# Nanobody edits against a putative quinol monooxygenase

The target is a putative quinol monooxygenase from Rosenbergiella epipactidis, or possibly one domain of it. The binding site is mostly helical and mixes charged and nonpolar side chains.

Target sequence: MTVEILARLKTKPEYAQTAHELLLRIVNETHKEEGCEEYQLHVDVEHCHHFVMTEKWRSQSDLDKHSHSAHIEALKSVMDKYFTEFSLFNMTRLS

Starting nanobody: DVQLVESGGGLVQPGGSLRLSCAASESILRLWSVAWYRQGPGEQRELVAVILSDGYIIYADSVKGRFTISRDNAKNMVYLLMSNLRPEDTAVYYCNRSKRGPWGQGTQVTVSS

Backbone model:
């Protein structure tokens, strides 16, 4: 069935804008993927380099395809350069 | 599904240049993010460059400034222009939209004097 993800990302201060712009491009690419039901980027209004991505996927198979896509590989290739924290949580909605 | 075919490899001297081509069996490369990967002898496949569908580009640090990825939508092609080649660039080069494959045969690049 559907898979829900919450990703927490914290950038290095000197790369906050570069990372923000890349994440927005990743959002645009991801919305084109079959099975992407939600992919929304949020920024903490009090900490401008703390981001949260909320995701919903039609199936685990669609999420797996996403995780190996060229645009995600691009993000992974610069992960250590731009970010100090990256955490993924598989979620179940309680309400 | 859509097959991607690599070509343009060969034997070249250090400091030389080559242009690799990535062709699709259907006219849909303008819609894809496409990556070049390479695999040296006894090594794991590694990312070289990515071009997003909107034209944004990311390079691996090891090739930045020497390699140029580009897309020609009219010809349904993605290219990798490799300049100032070094022996450590010797590898089989692959293009793909997914790290999972399926992978083509690749195109061999050998940099040797």
């Amino acid at each position: 069935m559907t898979v829900e993800i919450l990703a927490r990302l914290k950038t290095k201060p000197e790369y906050a804008q570069t990372a923000h712009e890349l994440l927005l491009r990743i959002v645009n690419e991801t919305h084109k993927e079959e099975g992407c039901e939600e992919y929304q980027l949020h920024v903490d209004v009090e900490h401008c380099h703390h981001f949260v991505m909320t995701e919903k996927w039609r199936s685990q198979s669609d999420l797996d395809k996403h995780s190996h896509s060229a645009h995600i590989e691009a993000l992974k290739s610069v992960m250590d350069k731009y970010f100090t924290e990256f955490s993924l949580f598989n979620m179940t909605r309680l309400s | 599904d859509v097959q991607l075919v690599e070509s343009g490899g060969g034997l070249v001297q250090p400091g030389g240049s080559l242009r690799l081509s990535c062709a699709a069996s259907e006219s849909i490369l303008r819609l894809w993010s496409v990556a070049w990967y390479r695999q040296g002898p006894g090594e794991q496949r590694e990312l070289v460059a990515v071009i997003l569908s909107d034209g944004y580009i990311i390079y691996a640090d090891s090739v930045k400034g020497r390699f140029t990825i580009s897309r020609d939508n009219a010809k349904n092609m993605v290219y990798l222009l490799m300049s100032n080649l070094r022996p450590e660039d010797t590898a089989v080069y692959y293009c793909n939209r997914s790290k999972r494959g399926p992978w083509g045969q690749g195109t061999q690049v050998t940099v040797s004097s």

Numbering runs sequentially along each chain, without an antibody scheme. All structures and outcomes here are computed predictions, untested by experiment. Each round edits the working design, the best so far, and is compared with it.

## CDR1 and CDR2 around target E29

What does S to A at position 33, in CDR1, do? Predicted affinity rises, and the edit enters the working design. The serine hydrogen-bonds to target E29 and rests against A70 and H71. Alanine keeps the packing but gives up that side-chain bond, so the contacts alone do not explain the gain.

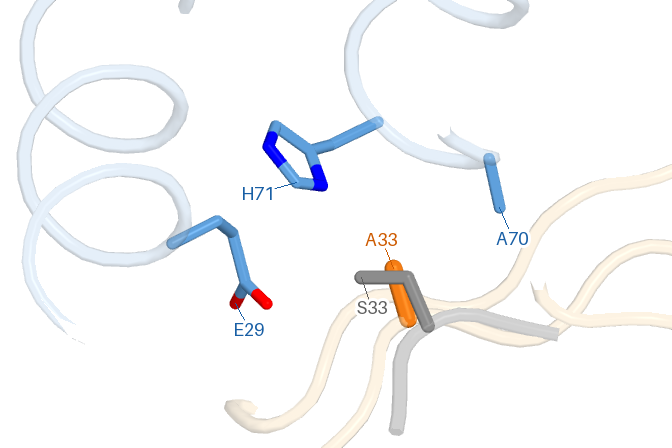
S to A at position 33, with the old side chain gray, the new one orange and target E29, A70 and H71 blue. The close-ups each come from a single predicted structure, whose polar contacts are dashed; the discussion ignores those that don't recur across predictions.

How do V to P at position 50 and S to R at position 53 fare in CDR2? The modelled interface deteriorates sharply, and both are dropped. Proline keeps valine's contact with target A74 but loses A70. Arginine gives up serine's side-chain hydrogen bonds to target E29 and K32 and brings positive charge near that lysine. Either edit could be responsible.

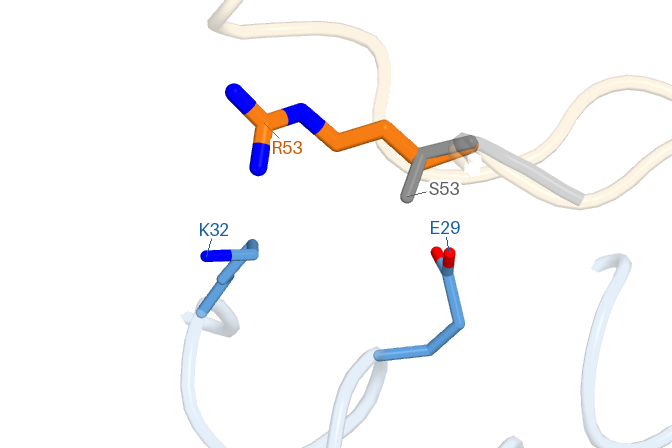
S to R at position 53, beside target E29 and K32.

And S to A at position 53? Predicted affinity falls, so serine stays. The backbone still bonds to target E29, but alanine has no hydroxyl for E29 and K32. A new backbone bond from binder L31 to target K32 apparently does not compensate.

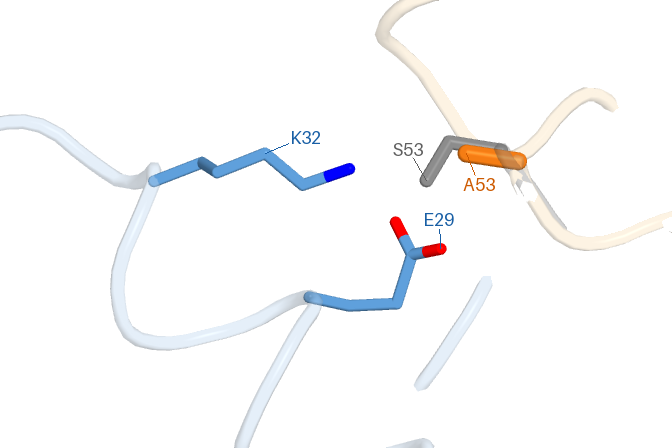
S to A at position 53, with target E29 and K32.

## CDR3 near target H68, and CDR2 on the helices

What follows from S to N at position 98, in CDR3? The modelled interface improves, and N98 is carried forward. Serine only grazes target H68 and S69. The longer asparagine lies against H68 and hydrogen-bonds to the backbone of target K65, which probably anchors the loop.

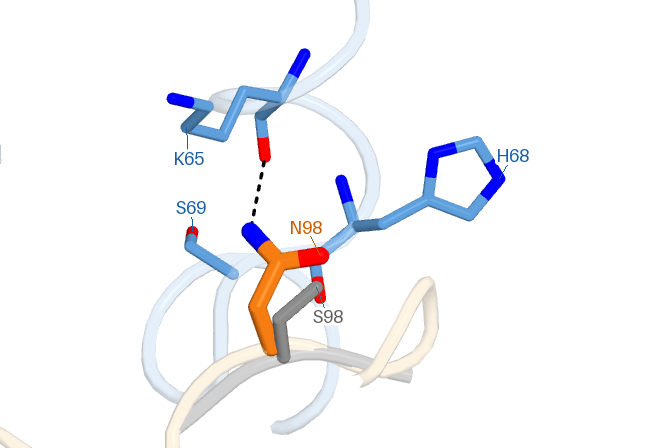
S to N at position 98, near target K65, H68 and S69.

What about S to T at position 53 with R to S at position 100? Predicted affinity is essentially unchanged, and neither is adopted. Threonine preserves the hydrogen bonds to target E29 and K32, while serine in CDR3 touches target H68 as arginine does.

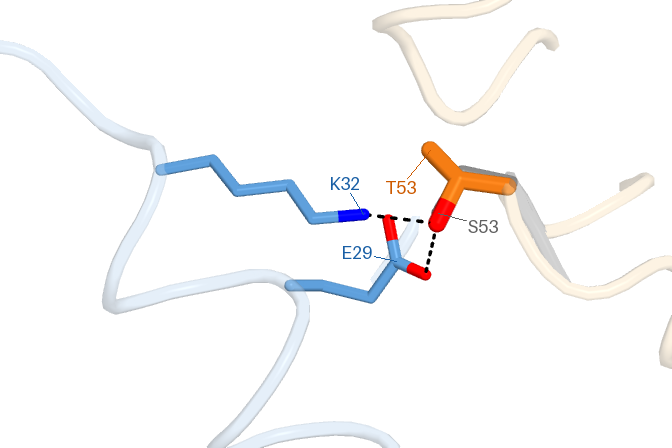
S to T at position 53, with target E29 and K32.

What happens with S to R at position 53 and Y to R at position 56? This is expected to be a much weaker binder, and it is discarded. No reliable pose emerges, so its contacts are unknown. The edits remove the hydroxyl serving target E29 and K32 and the ring lying on L22 and R25. Added positive charge near target R25 and K32 may also hurt.

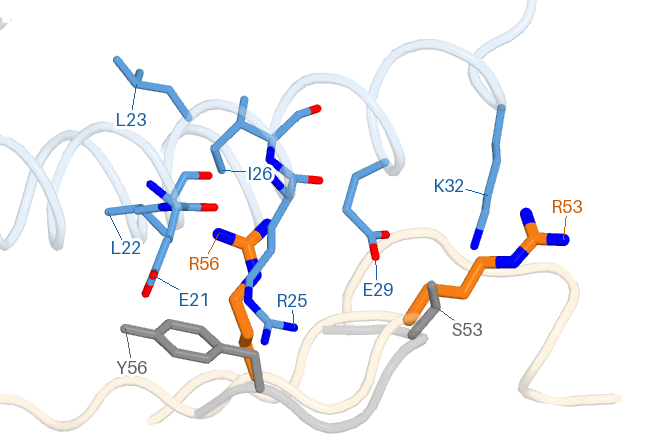
The variant with R at positions 53 and 56, laid onto the earlier pose near target L22, R25, E29 and K32.

How does S to M at position 53 compare? Predicted affinity decreases, and serine remains. Methionine spreads over target N28, E29 and K32 and keeps the backbone bond to E29. Nonpolar contact seems a poor substitute for a hydroxyl among these polar residues.

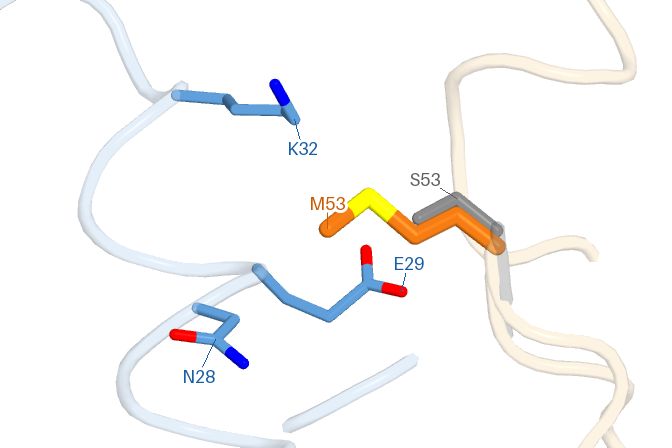
S to M at position 53, with target N28, E29 and K32.

What does S to T at position 53 do alone? The modelled interface holds about level, and the working design keeps serine. Threonine retains the bonds to target E29 and K32 and adds packing against E29, while binder A33 loses touch with target H71. The shared hydroxyl likely explains the tolerance.

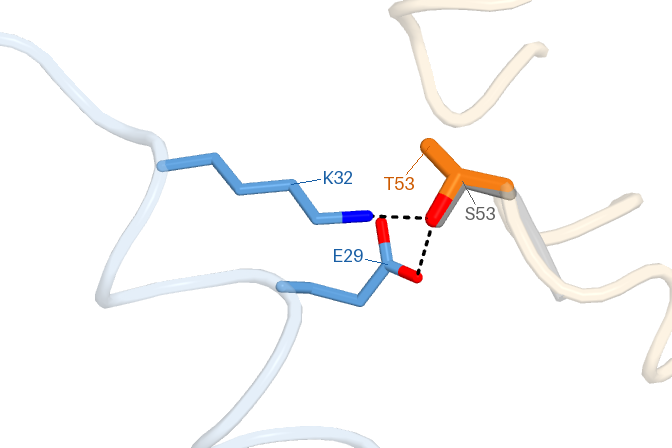
S to T at position 53 alone, beside target E29 and K32.

Where does N to L at position 98 lead? Predicted affinity falls steeply, so N98 stays. Leucine's side chain cannot hydrogen-bond to the target K65 backbone. The nanobody takes a different pose, with the leucine against target H20 and L24, which suggests that asparagine helps hold the original arrangement.

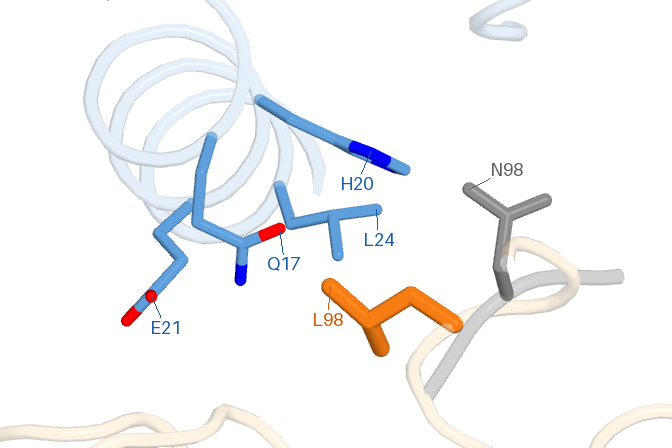
N to L at position 98, with the old binder laid onto the new pose near target H20 and L24.

What comes of A to S at position 35, in CDR1, with N to Y at position 96, in CDR3? The modelled interface deteriorates greatly, and neither is kept. Both original residues skim target A70, as does the new serine. Tyrosine bonds to the target H68 backbone, but binder N98 loses target K65 and H68, and binder V50 loses A70. The bulky ring may displace its neighbours, though neither edit is tried alone.

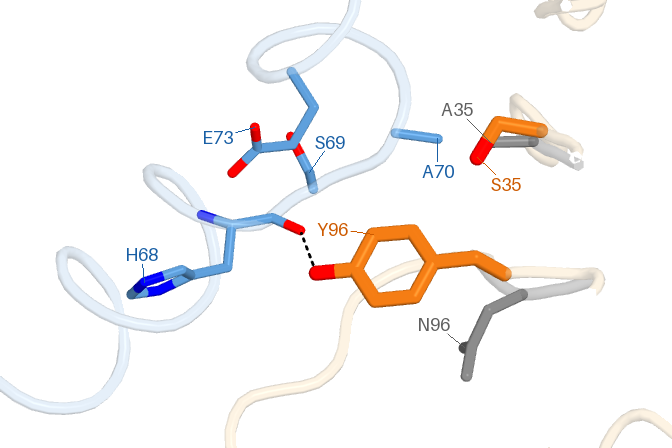
N to Y at position 96 and A to S at position 35, near target H68, S69, A70 and E73.

## The CDR2 face and its CDR3 neighbours

What is the effect of L to F at position 52 with K to R at position 99? Predicted affinity increases, and both join the working design. Leucine touches target R25, E29 and H71, and the broader phenylalanine also reaches nonpolar L22, I26 and A74. Arginine keeps lysine's salt bridge to target E73 and backbone bond to H68, but no longer packs against H68. Binder D1 also gains a salt bridge to target K65. Better filling by the ring is plausible, but the credit belongs to the pair.

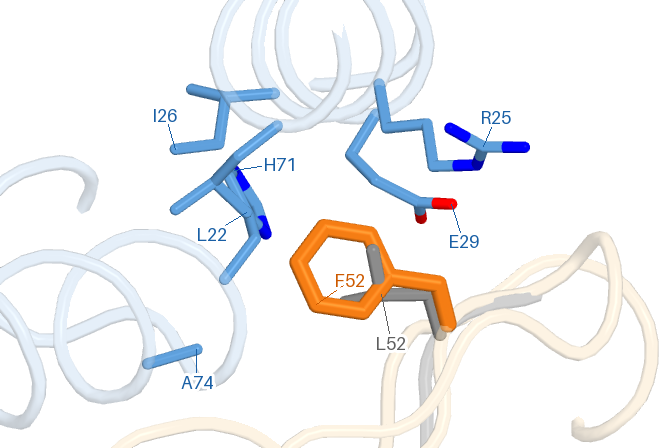
L to F at position 52, among target L22, R25, I26, E29, H71 and A74.

How about F to Y at position 52 with I to M at position 58? A much weaker binder is expected, and both are left behind. Tyrosine bonds to the target H71 backbone but loses L22 and I26, and binder D1's salt bridge disappears. Methionine touches target A74 and V78 as isoleucine does. The hydroxyl may suit this partly nonpolar spot poorly, although methionine could contribute.

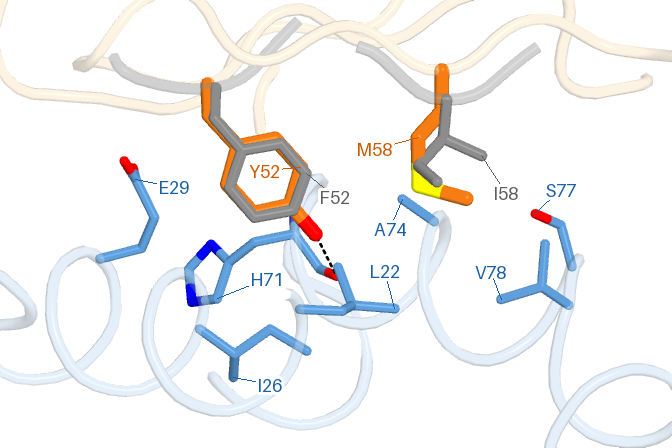
F to Y at position 52 and I to M at position 58, near target L22, I26, H71, A74 and V78.

What does S to F at position 53 bring? Predicted affinity drops a long way, and serine is retained. The ring leans on target N28 and E29 and the backbone bond survives, but the side-chain bonds to E29 and K32 vanish. Bulk probably compounds the loss of the hydroxyl.

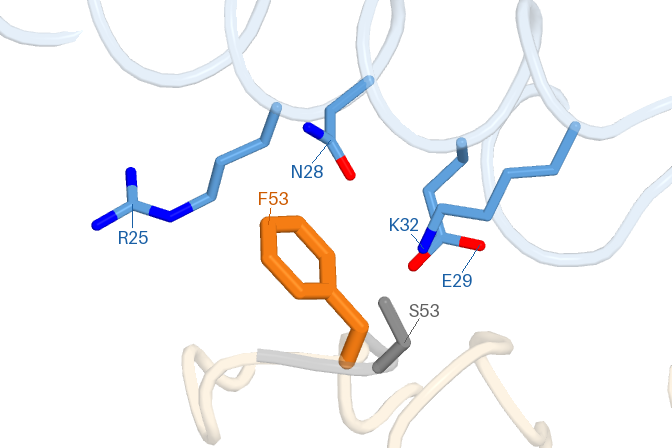
S to F at position 53, with target R25, N28, E29 and K32.

And Y to R at position 56 by itself? The modelled interface deteriorates severely, so Y56 stays. With no trustworthy pose, arginine's contacts cannot be read. Tyrosine covers target L22 and R25, and a flexible positive side chain would plausibly pack less well and repel R25.

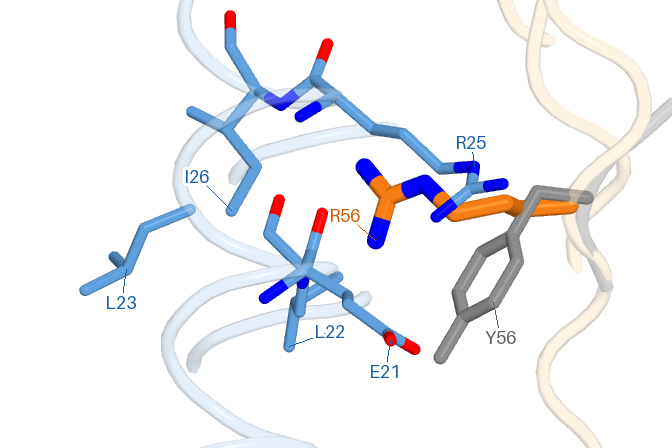
Y to R at position 56, laid onto the earlier pose near target L22, R25 and I26.

What results from N to P at position 98? Predicted affinity decreases heavily, and the edit is set aside. Proline loses asparagine's hold on target K65 and H68 and only brushes E29, S69, A70 and H71. Binder F52 also loses target I26, and binder I58 loses V78. As with leucine, the missing amide may matter, and proline also constrains the loop.

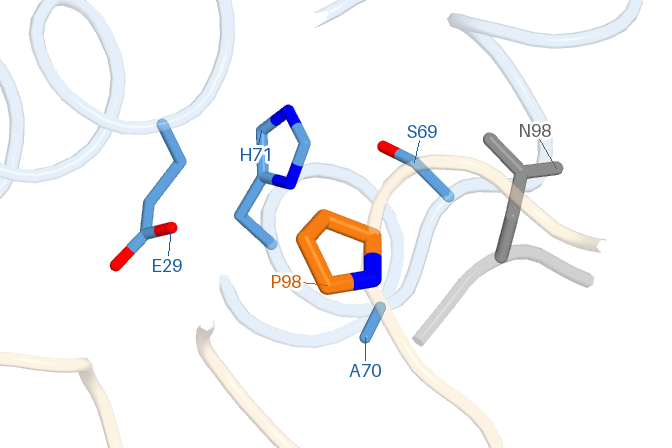
N to P at position 98, with the old binder laid onto the new pose near target E29, S69, A70 and H71.

What about I to P at position 58? It is expected to be a weaker binder, so I58 stays. Isoleucine rests on target A74 and V78, whereas proline scarcely reaches A74. Binder D1, L31 and A33 lose contacts too, suggesting a disturbance beyond this nonpolar patch.

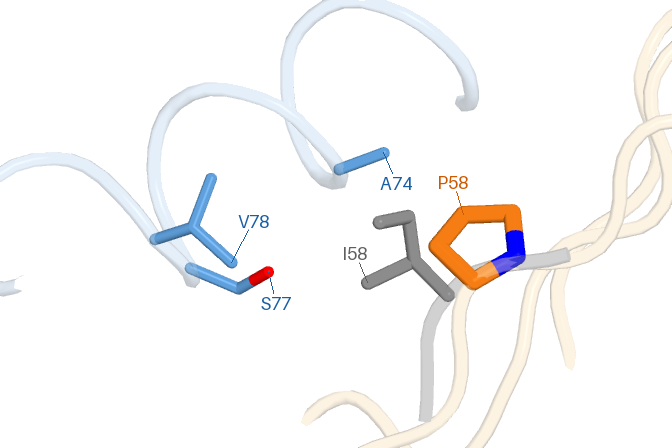
I to P at position 58, beside target A74, S77 and V78.

## The whole interface

The best design carries S to A at position 33, L to F at position 52, S to N at position 98 and K to R at position 99. Its interface is confidently modelled, and its predicted affinity is far above that of the start.

Final nanobody: DVQLVESGGGLVQPGGSLRLSCAASESILRLWAVAWYRQGPGEQRELVAVIFSDGYIIYADSVKGRFTISRDNAKNMVYLLMSNLRPEDTAVYYCNRNRRGPWGQGTQVTVSS

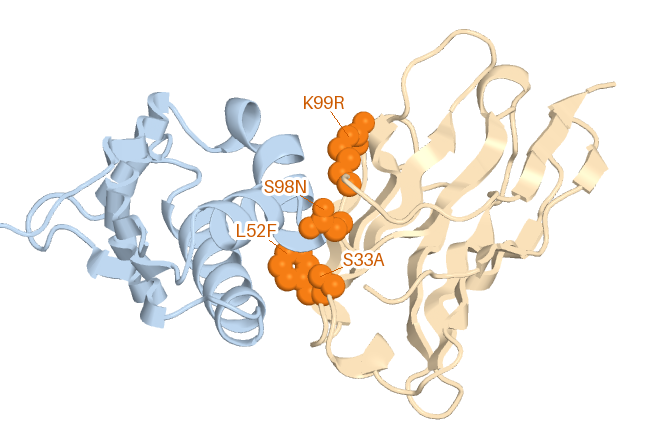
The final complex, with the target pale blue, the binder pale orange and the changed side chains as orange spheres.

The predictions favor a CDR2 that matches the helices' mixed chemistry. Position 53 wants a small hydroxyl side chain, serine or threonine, for target E29 and K32. Tyrosine at 56 covers target L22 and R25, and isoleucine at 58 covers A74 and V78. Phenylalanine at 52, reaching target L22 and I26, is favored together with arginine at 99, which pairs with target E73. Alanine suits position 33, and asparagine at 98 ties CDR3 to the target K65 backbone and H68.

The predictions argue against nonpolar side chains at 53, arginine at 56, proline at 58, and leucine or proline at 98. Proline at 50, arginine at 53, serine at 35, tyrosine at 52 or 96 and methionine at 58 appear only in unfavorable pairs, so their individual effects remain uncertain.